The target is the sHSP domain of the mitochondrial 26.5 kDa heat shock protein from Arabidopsis thaliana.

Target sequence: IFDNFNVNPFQLMGQVKEQDDCYKLRYEVPGLTKEDVKITVNDGILTIKGDHKAEEEKGSPEEDEYWSSKSYGYYNTSLSLPDDAKVEDIKAELKNGVLNLVIPRTEKPKKNVQEISVE

Starting nanobody (VHH), numbered sequentially along the chain: EVQLVESGGGLVKPGGSLRLSCAASGFTISSYRMAWFRQAPGKEREFVSAILRKGGTLYADSVKGRFTISRDNAKNSLYLQMNSLRAEDTAVYYCAATDRLLVALQDPNYWDYWGQGTLVTVSS

Predicted complex (target, then binder):
């Protein structure tokens, strides 16, 4: 009965927190390990891909309680990064099924304020 | 007032091409992230392509290599060139915009402004 498993391509529904010195992102990714997750940045786009496959079969097709499950857990989420993100310093940690990213911010260019001397 | 108006939809045979346009008013398109989404009958709105303020682009895997997003800052307009059209490309196509700092590009809930859509039908 369940020989296909549809995976919603937007399953990484994250929490975003903006702080003065960084952006913090939190994604729940149950069942994934560090080796299952790839994070890349290109052209201001941060992409999080997670991929694992599990195949289980319980019973046989002739039984009343036959289960056939092919699970393809994948996440392919792309984020537009703010202009002030320090891409080279992004940190990611996966712990207890939660992927946390810290995206440091660059210092904004200081405005050039010239003081005019009063003579 | 932010407004987005799509045009250029129509009926086209498989393998054909169409160019969609989205005229923006009430903001400068180069200051926003812009995207195309589409919605086929009975399906949820899905991501097609996005272009960032500095020109970075993203495409859904299903359209990569066939569709090209672009913009014309002088005309304040977004475009989608659609080549090698297939029946599964049949949908209402929507222009979307946001000025949020951090955007989950494939998630429609991150896009604040939407056009009314233009219908593309790919049929023999």
């Amino acid at each position: 009965i369940f020989d296909n498993f549809n995976v919603n391509p937007f399953q990484l529904m994250g929490q975003v927190k903006e702080q003065d010195d960084c952006y913090k992102l939190r994604y729940e990714v149950p069942g994934l390990t560090k080796e299952d997750v790839k994070i890349t940045v290109n052209d201001g786009i941060l992409t999080i891909k997670g991929d694992h496959k599990a195949e289980e079969e319980k019973g046989s097709p002739e039984e009343d309680e036959y289960w056939s499950s092919k699970s393809y857990g994948y996440y392919n989420t792309s984020l537009s990064l703010p202009d002030d993100a320090k891409v080279e310093d992004i940190k990611a940690e996966l712990k207890n099924g939660v992927l946390n990213l810290v995206i440091p911010r660059t210092e904004k260019p200081k405005k050039n304020v010239q003081e005019i001397s009063v003579e | 007032e932010v407004q987005l108006v799509e045009s250029g939809g129509g009926l086209v045979k498989p393998g054909g091409s169409l160019r969609l346009s989205c005229a923006a008013s009430g903001f400068t398109i180069s200051s926003y992230r812009m995207a195309w989404f589409r919605q086929a009958p009975g399906k949820e709105r899905e991501f097609v392509s996005a272009i960032l303020r500095k020109g970075g682009t993203l495409y859904a895997d299903s359209v990569k290599g066939r569709f090209t997003i672009s913009r014309d800052n002088a005309k304040n307009s977004l475009y989608l060139q659609m080549n090698s059209l297939r029946a599964e490309d049949t949908a209402v196509y929507y222009c979307a915009a946001t000025d949020r700092l951090l955007v989950a590009l494939q998630d429609p809930n991150y896009w604040d402004y939407w056009g009314q859509g233009t219908l593309v039908t790919v049929s023999s």

Nothing here is measured: every structure and every effect on binding is a computed prediction.

Q: Is the nanobody predicted to bind worse after R33N/R53Y/Q106D than the incumbent, which for now is the starting design?

A: No, predicted binding is about the same, and the incumbent stays. In CDR1, N33 gives up arginine's hydrogen bonds to target S80 and L81, while in CDR3, D106 loses glutamine's hold on target T77 and S78. In CDR2, Y53 trades a salt bridge with target D83 for a hydrogen bond and packing, and binder K54 picks up the salt bridge. New backbone hydrogen bonds to target S80 may help offset the losses.

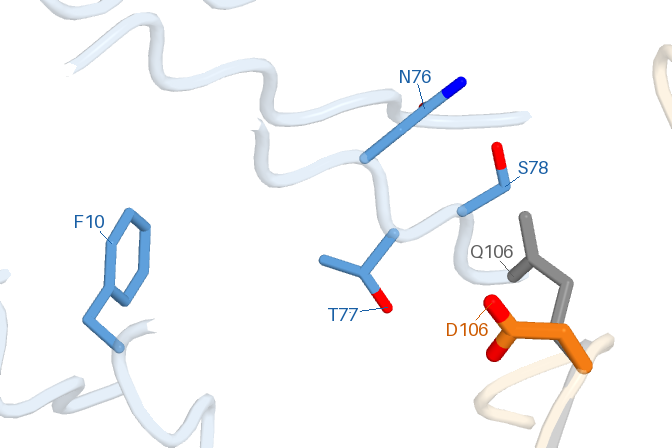
Q106D beside target F10, N76, T77 and S78, with the old side chain gray, the new one orange and target residues blue. The close-ups each come from a single predicted structure, whose polar contacts are dashed; the text counts only contacts that most of the models share.

Q: Which word fits the K54R variant's predicted binding: stronger or weaker?

A: Neither; it is about equal, so the mutation is not kept. The CDR2 lysine only grazes target D83, whereas arginine rests against it, forms a salt bridge and hydrogen bonds to its backbone. The charges complement each other, yet the added contacts bring no clear benefit.

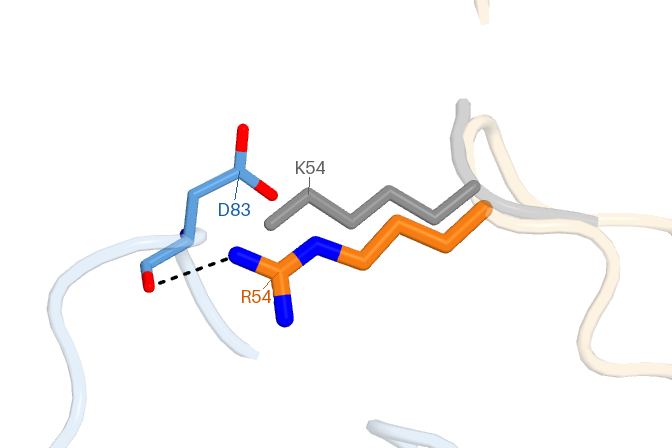
K54R next to target D83.

Q: If the binder carries R33Y, does its modelled binding get stronger?

A: Yes, it does, and this variant becomes the incumbent. Y33 still packs against target S80, though without arginine's hydrogen bonds to that serine and the target L81 backbone. Elsewhere, binder K54 gains a salt bridge with target D83, and the binder V103 backbone gains a hydrogen bond to target S80. The ring may let the neighboring loops settle more favorably.

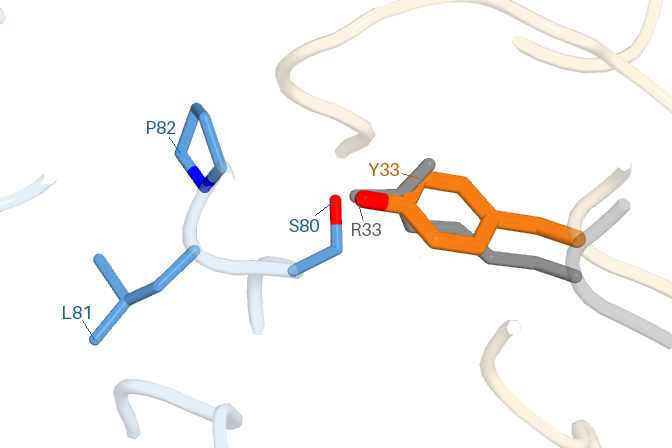
R33Y with target S80, L81 and P82.

Q: Suppose the next step introduces K54Y. What happens to predicted binding?

A: It decreases sharply, and K54 stays. Tyrosine has no positive charge to sustain the salt bridge with target D83, which may be part of the cost. The variant cannot be placed reliably on the target, so the ring's own contacts are unknown.

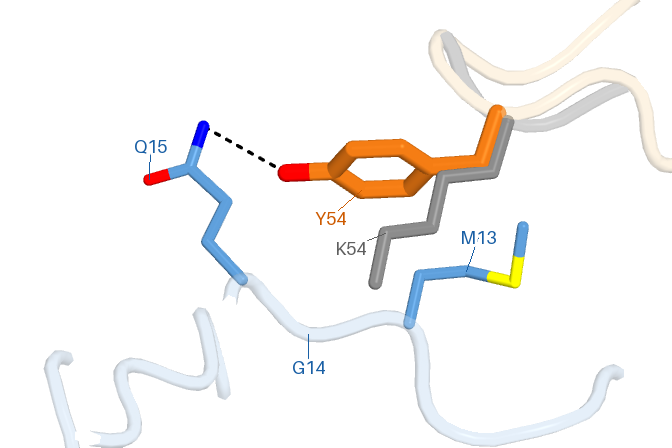
K54Y with target M13, G14 and Q15, the old binder superimposed on the new pose.

Q: Is the L101A variant a predicted improvement over the incumbent?

A: No, it is a large setback and is dropped. L101, in CDR3, lies against target P82, and with alanine there no dependable binding mode emerges. In this version of the binder, the larger hydrophobic side chain may help seat the loop.

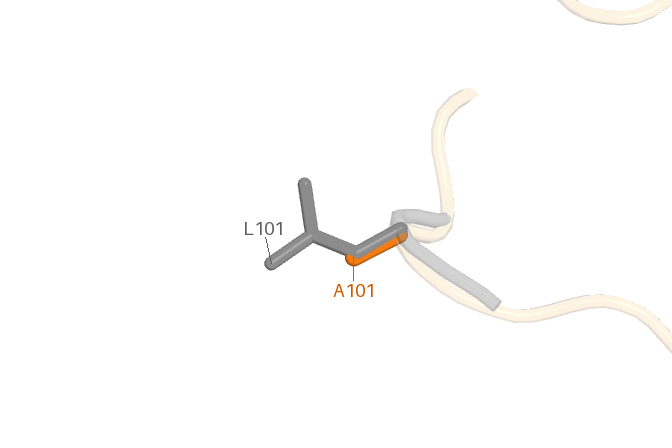
L101A with the old binder overlaid on the new pose and no target residue near enough to draw.

Q: Is the binder expected to bind worse after K54H than the incumbent does?

A: Yes, slightly worse, so lysine remains. Histidine exchanges the salt bridge with target D83 for a hydrogen bond to the target D43 backbone. Binder Q106 also bonds to the target N76 backbone, while binder L101 leaves target P82. Since histidine is mostly uncharged, this mild loss suggests that charge alone does not explain K54Y; tyrosine's bulk may matter too.

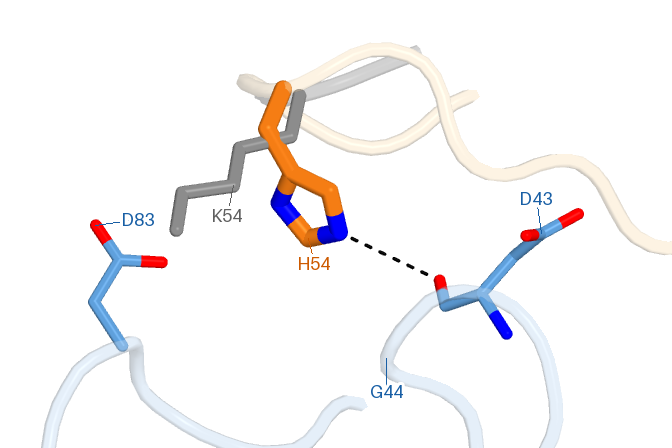
K54H among target D43, G44 and D83.

Q: Is computed binding stronger or weaker with L105N/Q106H/Y110N?

A: Much weaker, and the set is discarded. In the incumbent's CDR3, L105 nestles against target I45, S78, L79 and S80, Q106 hydrogen bonds to the target S78 backbone, and Y110 merely brushes target V16. The variant's placement is uncertain. Polar asparagine probably suits leucine's partly hydrophobic site poorly, but this step cannot separate the three mutations.

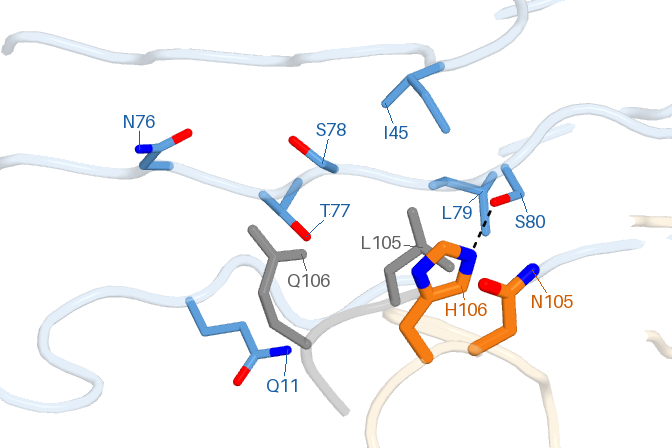
L105N/Q106H with target Q11, I45 and N76 through S80.

Q: Would L58Y strengthen predicted binding to the target?

A: No, it weakens it greatly, so L58 is retained. This CDR2 leucine sits against target S78. With tyrosine the complex has no trustworthy arrangement, perhaps because a long, rigid ring fits badly beside the target strand.

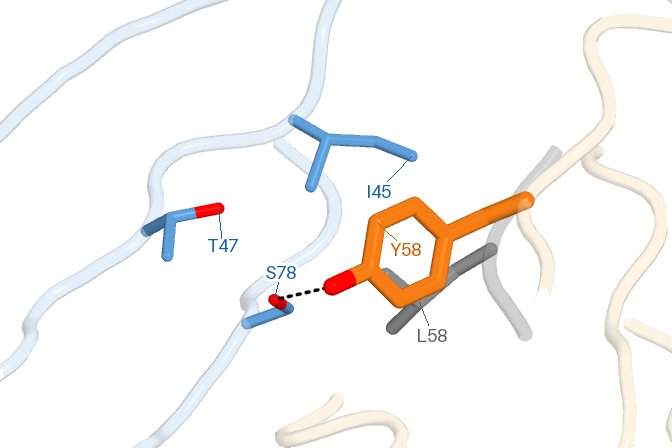
L58Y near target I45, T47 and S78.

Q: What happens to modelled binding when D107I is introduced?

A: It stays about level, and the incumbent stands. D107, in CDR3, has no consistent partner, whereas isoleucine reaches target F5 and N6, as do binder Y110 and N109 respectively. Meanwhile, binder L102 loses packing against target L79, and binder L105 against target S78. Gains at the periphery may simply cancel losses at the center.

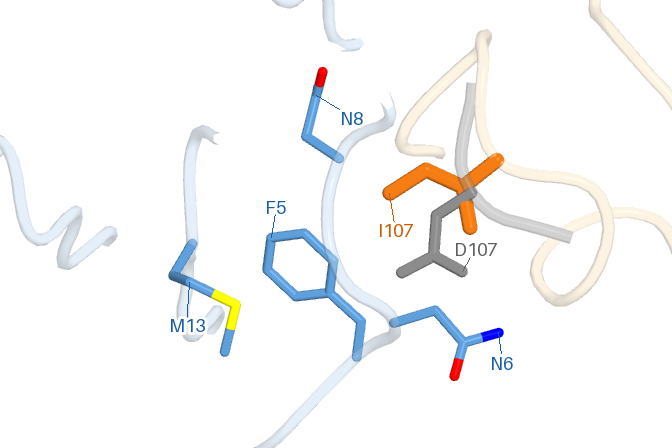
D107I with target F5, N6, N8 and M13.

Q: Does Q106H alone improve on the incumbent's predicted binding?

A: No, it falls far behind and is set aside. Glutamine contacts target Q11, T77 and S78 and hydrogen bonds to the S78 backbone. Histidine lies against target F10 and N76 instead, without that bond, and binder L58 parts from target S78. A flexible amide seems better shaped to reach the strand's edge than a ring.

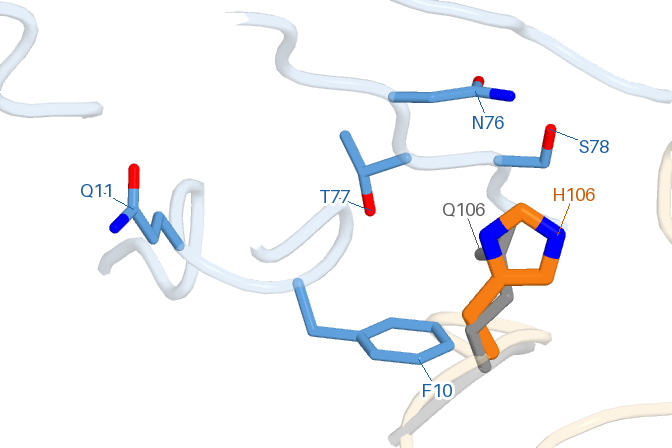
Q106H alongside target F10, Q11, N76, T77 and S78.

Q: Does T57I/L58I/L105W make for a worse predicted binder than the incumbent?

A: Yes, it is worse, and none of the three is kept. The nanobody docks differently. In CDR2, I57 pairs backbones with target D83, where threonine only skimmed target I45, and position 58 moves from target S78 to S80, L81 and P82. W105 meets target V16, L79 and P82 and bonds to the S80 backbone, but loses leucine's backbone pairing with target S78. The new contacts apparently do not repay the old ones.

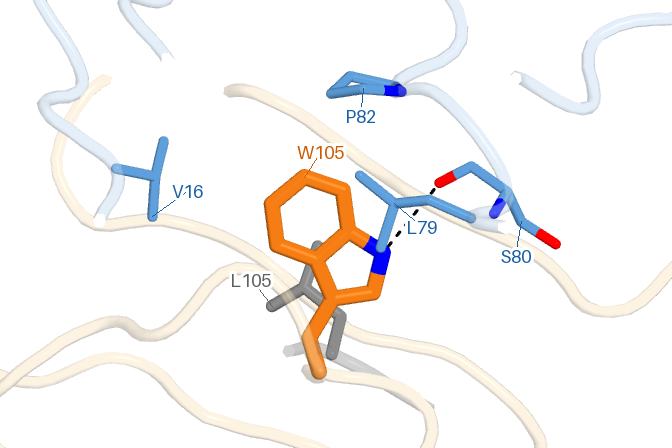
L105W with target V16, L79, S80 and P82, the old binder superimposed on the new pose.

Q: If the binder carries V103M, is its binding expected to strengthen?

A: No, it is expected to weaken markedly, and valine stays. This CDR3 position keeps its backbone hydrogen bonds to target S80, so local contacts do not explain the result. The cost may be indirect: binder K54 goes from a salt bridge to simple packing with target D83, binder L58 loses target S78, and binder L102 exchanges target V16 for L81.

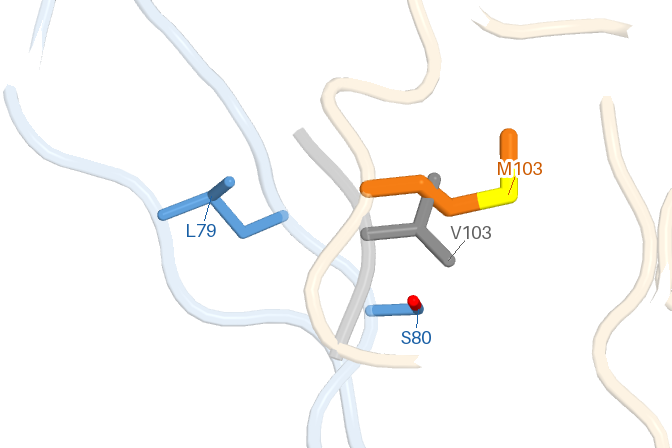
V103M beside target L79 and S80.

Q: Suppose R53Y/K54R/A104P is introduced. How does predicted binding respond?

A: It increases slightly, and all three join R33Y in the new incumbent. Y53 replaces a salt bridge to target D83 with a hydrogen bond and packing, while R54 maintains its position's salt bridge and adds packing. In CDR3, A104 hardly reaches the target, but proline presses against target T77 and L79 and may stiffen the loop. Backbone pairing with target S80 passes from binder V103 to L102, and binder Q106 gains a hydrogen bond to target S78. No single mutation can claim the gain.

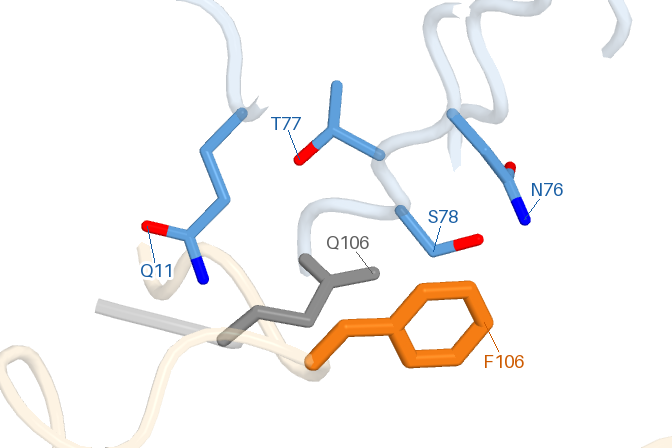
Q106F, a separate mutation, with target Q11, N76, T77 and S78.

Q: One step comes just before that triple mutation and starts from the R33Y design. Is its mutation, Q106F, predicted to strengthen binding?

A: No, it weakens it severely, which is why Q106 remains. Phenylalanine cannot supply glutamine's side-chain hydrogen bond to the target S78 backbone, a likely cause, though the variant's position on the target is unresolved.

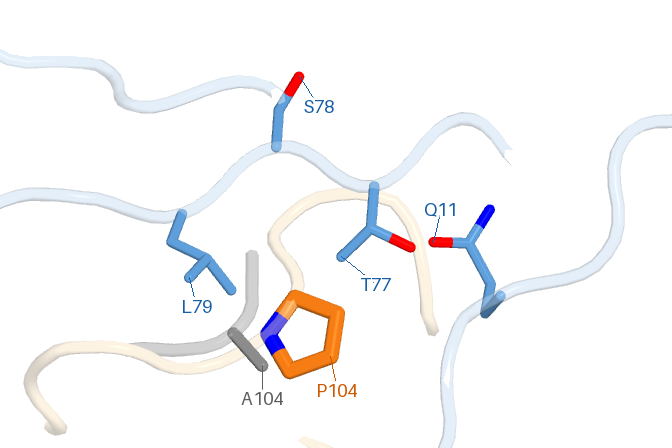
A104P, from the R53Y/K54R/A104P step, with target Q11, T77, S78 and L79.

Q: On the incumbent carrying R33Y/R53Y/K54R/A104P, is L101A a predicted improvement?

A: Yes, and it is carried forward. Alanine touches target P82 just as leucine does, so the contacts leave the gain unexplained. The same mutation is very costly before R53Y/K54R/A104P, which suggests that the shifted backbone pairing in CDR3 changes what fits at position 101.

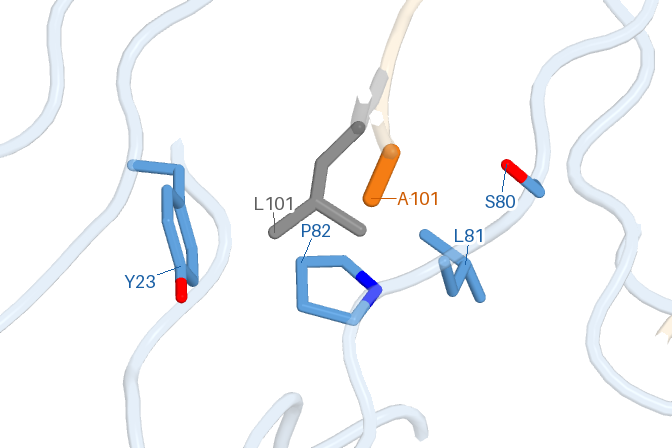
L101A with target Y23, S80, L81 and P82.

Q: Is modelled binding worse after A101H/L102M/Q106Y than in the incumbent?

A: Yes, far worse, and the incumbent holds. H101 still meets target P82, and M102 keeps leucine's hydrophobic contacts while adding target I103. Y106, however, loses the hydrogen bonds to target S78, and CDR2 loosens around target D83 and S78. Given Q106H and Q106F, position 106 is the likeliest cause, although Q106Y is not tested alone.

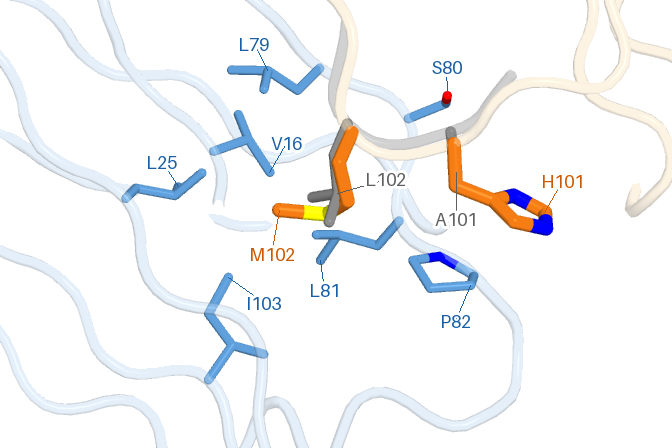
A101H/L102M with target V16, L25, L79 through P82, and I103.

Q: Which describes the Y33L/L105A/Q106N variant's predicted binding: stronger or weaker?

A: Much weaker, so it is not adopted. In the incumbent, Y33, L105 and Q106 together cover target T77 through S80. Each replacement is smaller and may fall short of that strand, but the modelled complex is too uncertain to show which loss matters most.

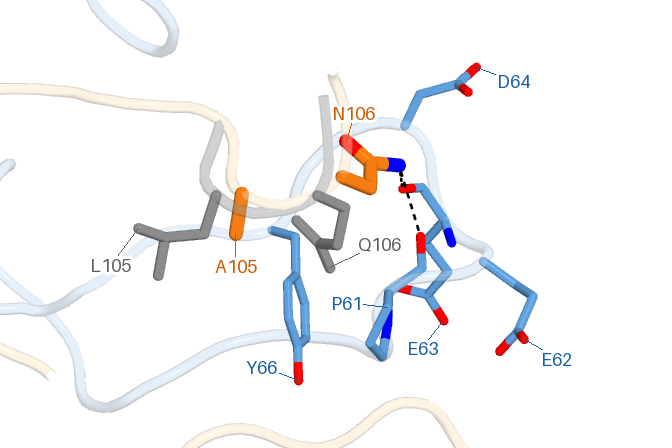
L105A/Q106N with target P61, E62, E63, D64 and Y66, the old binder overlaid on the new pose.

The best design overall carries R33Y/R53Y/K54R/L101A/A104P. Its interface is confidently modelled, and it is predicted to bind far better than the start.

Final sequence: EVQLVESGGGLVKPGGSLRLSCAASGFTISSYYMAWFRQAPGKEREFVSAILYRGGTLYADSVKGRFTISRDNAKNSLYLQMNSLRAEDTAVYYCAATDRALVPLQDPNYWDYWGQGTLVTVSS

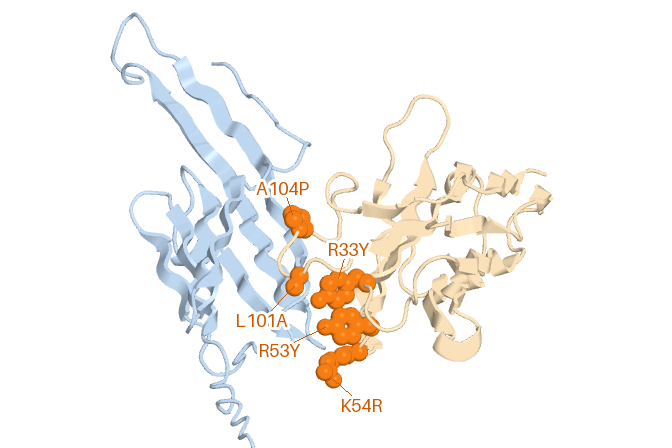
The whole final complex, target pale blue and binder pale orange, with side chains that differ from the start as orange spheres.

The predictions favor a binder whose CDR3 runs along the target strand from T77 to S80, with the backbones of binder L102 and L105 bonding to target S80 and S78. Hydrophobic side chains suit both positions: L102 covers the target patch of V16, Y23, L25, L81 and P82, and L105 lies on the strand. Binder position 106 favors glutamine, which hydrogen bonds to target S78.

Around that core, the predictions favor binder Y33 against target S80, binder L58 against target S78, and a positive side chain at position 54 facing target D83. Y53, R54 and P104 help slightly as a group, and alanine at 101 helps only with that group present. They disfavor aromatic rings at binder position 106, tyrosine at 54 or 58, and methionine at 103. Every combination replacing L105 also loses ground, and reaching toward the target's N-terminus brings no predicted gain.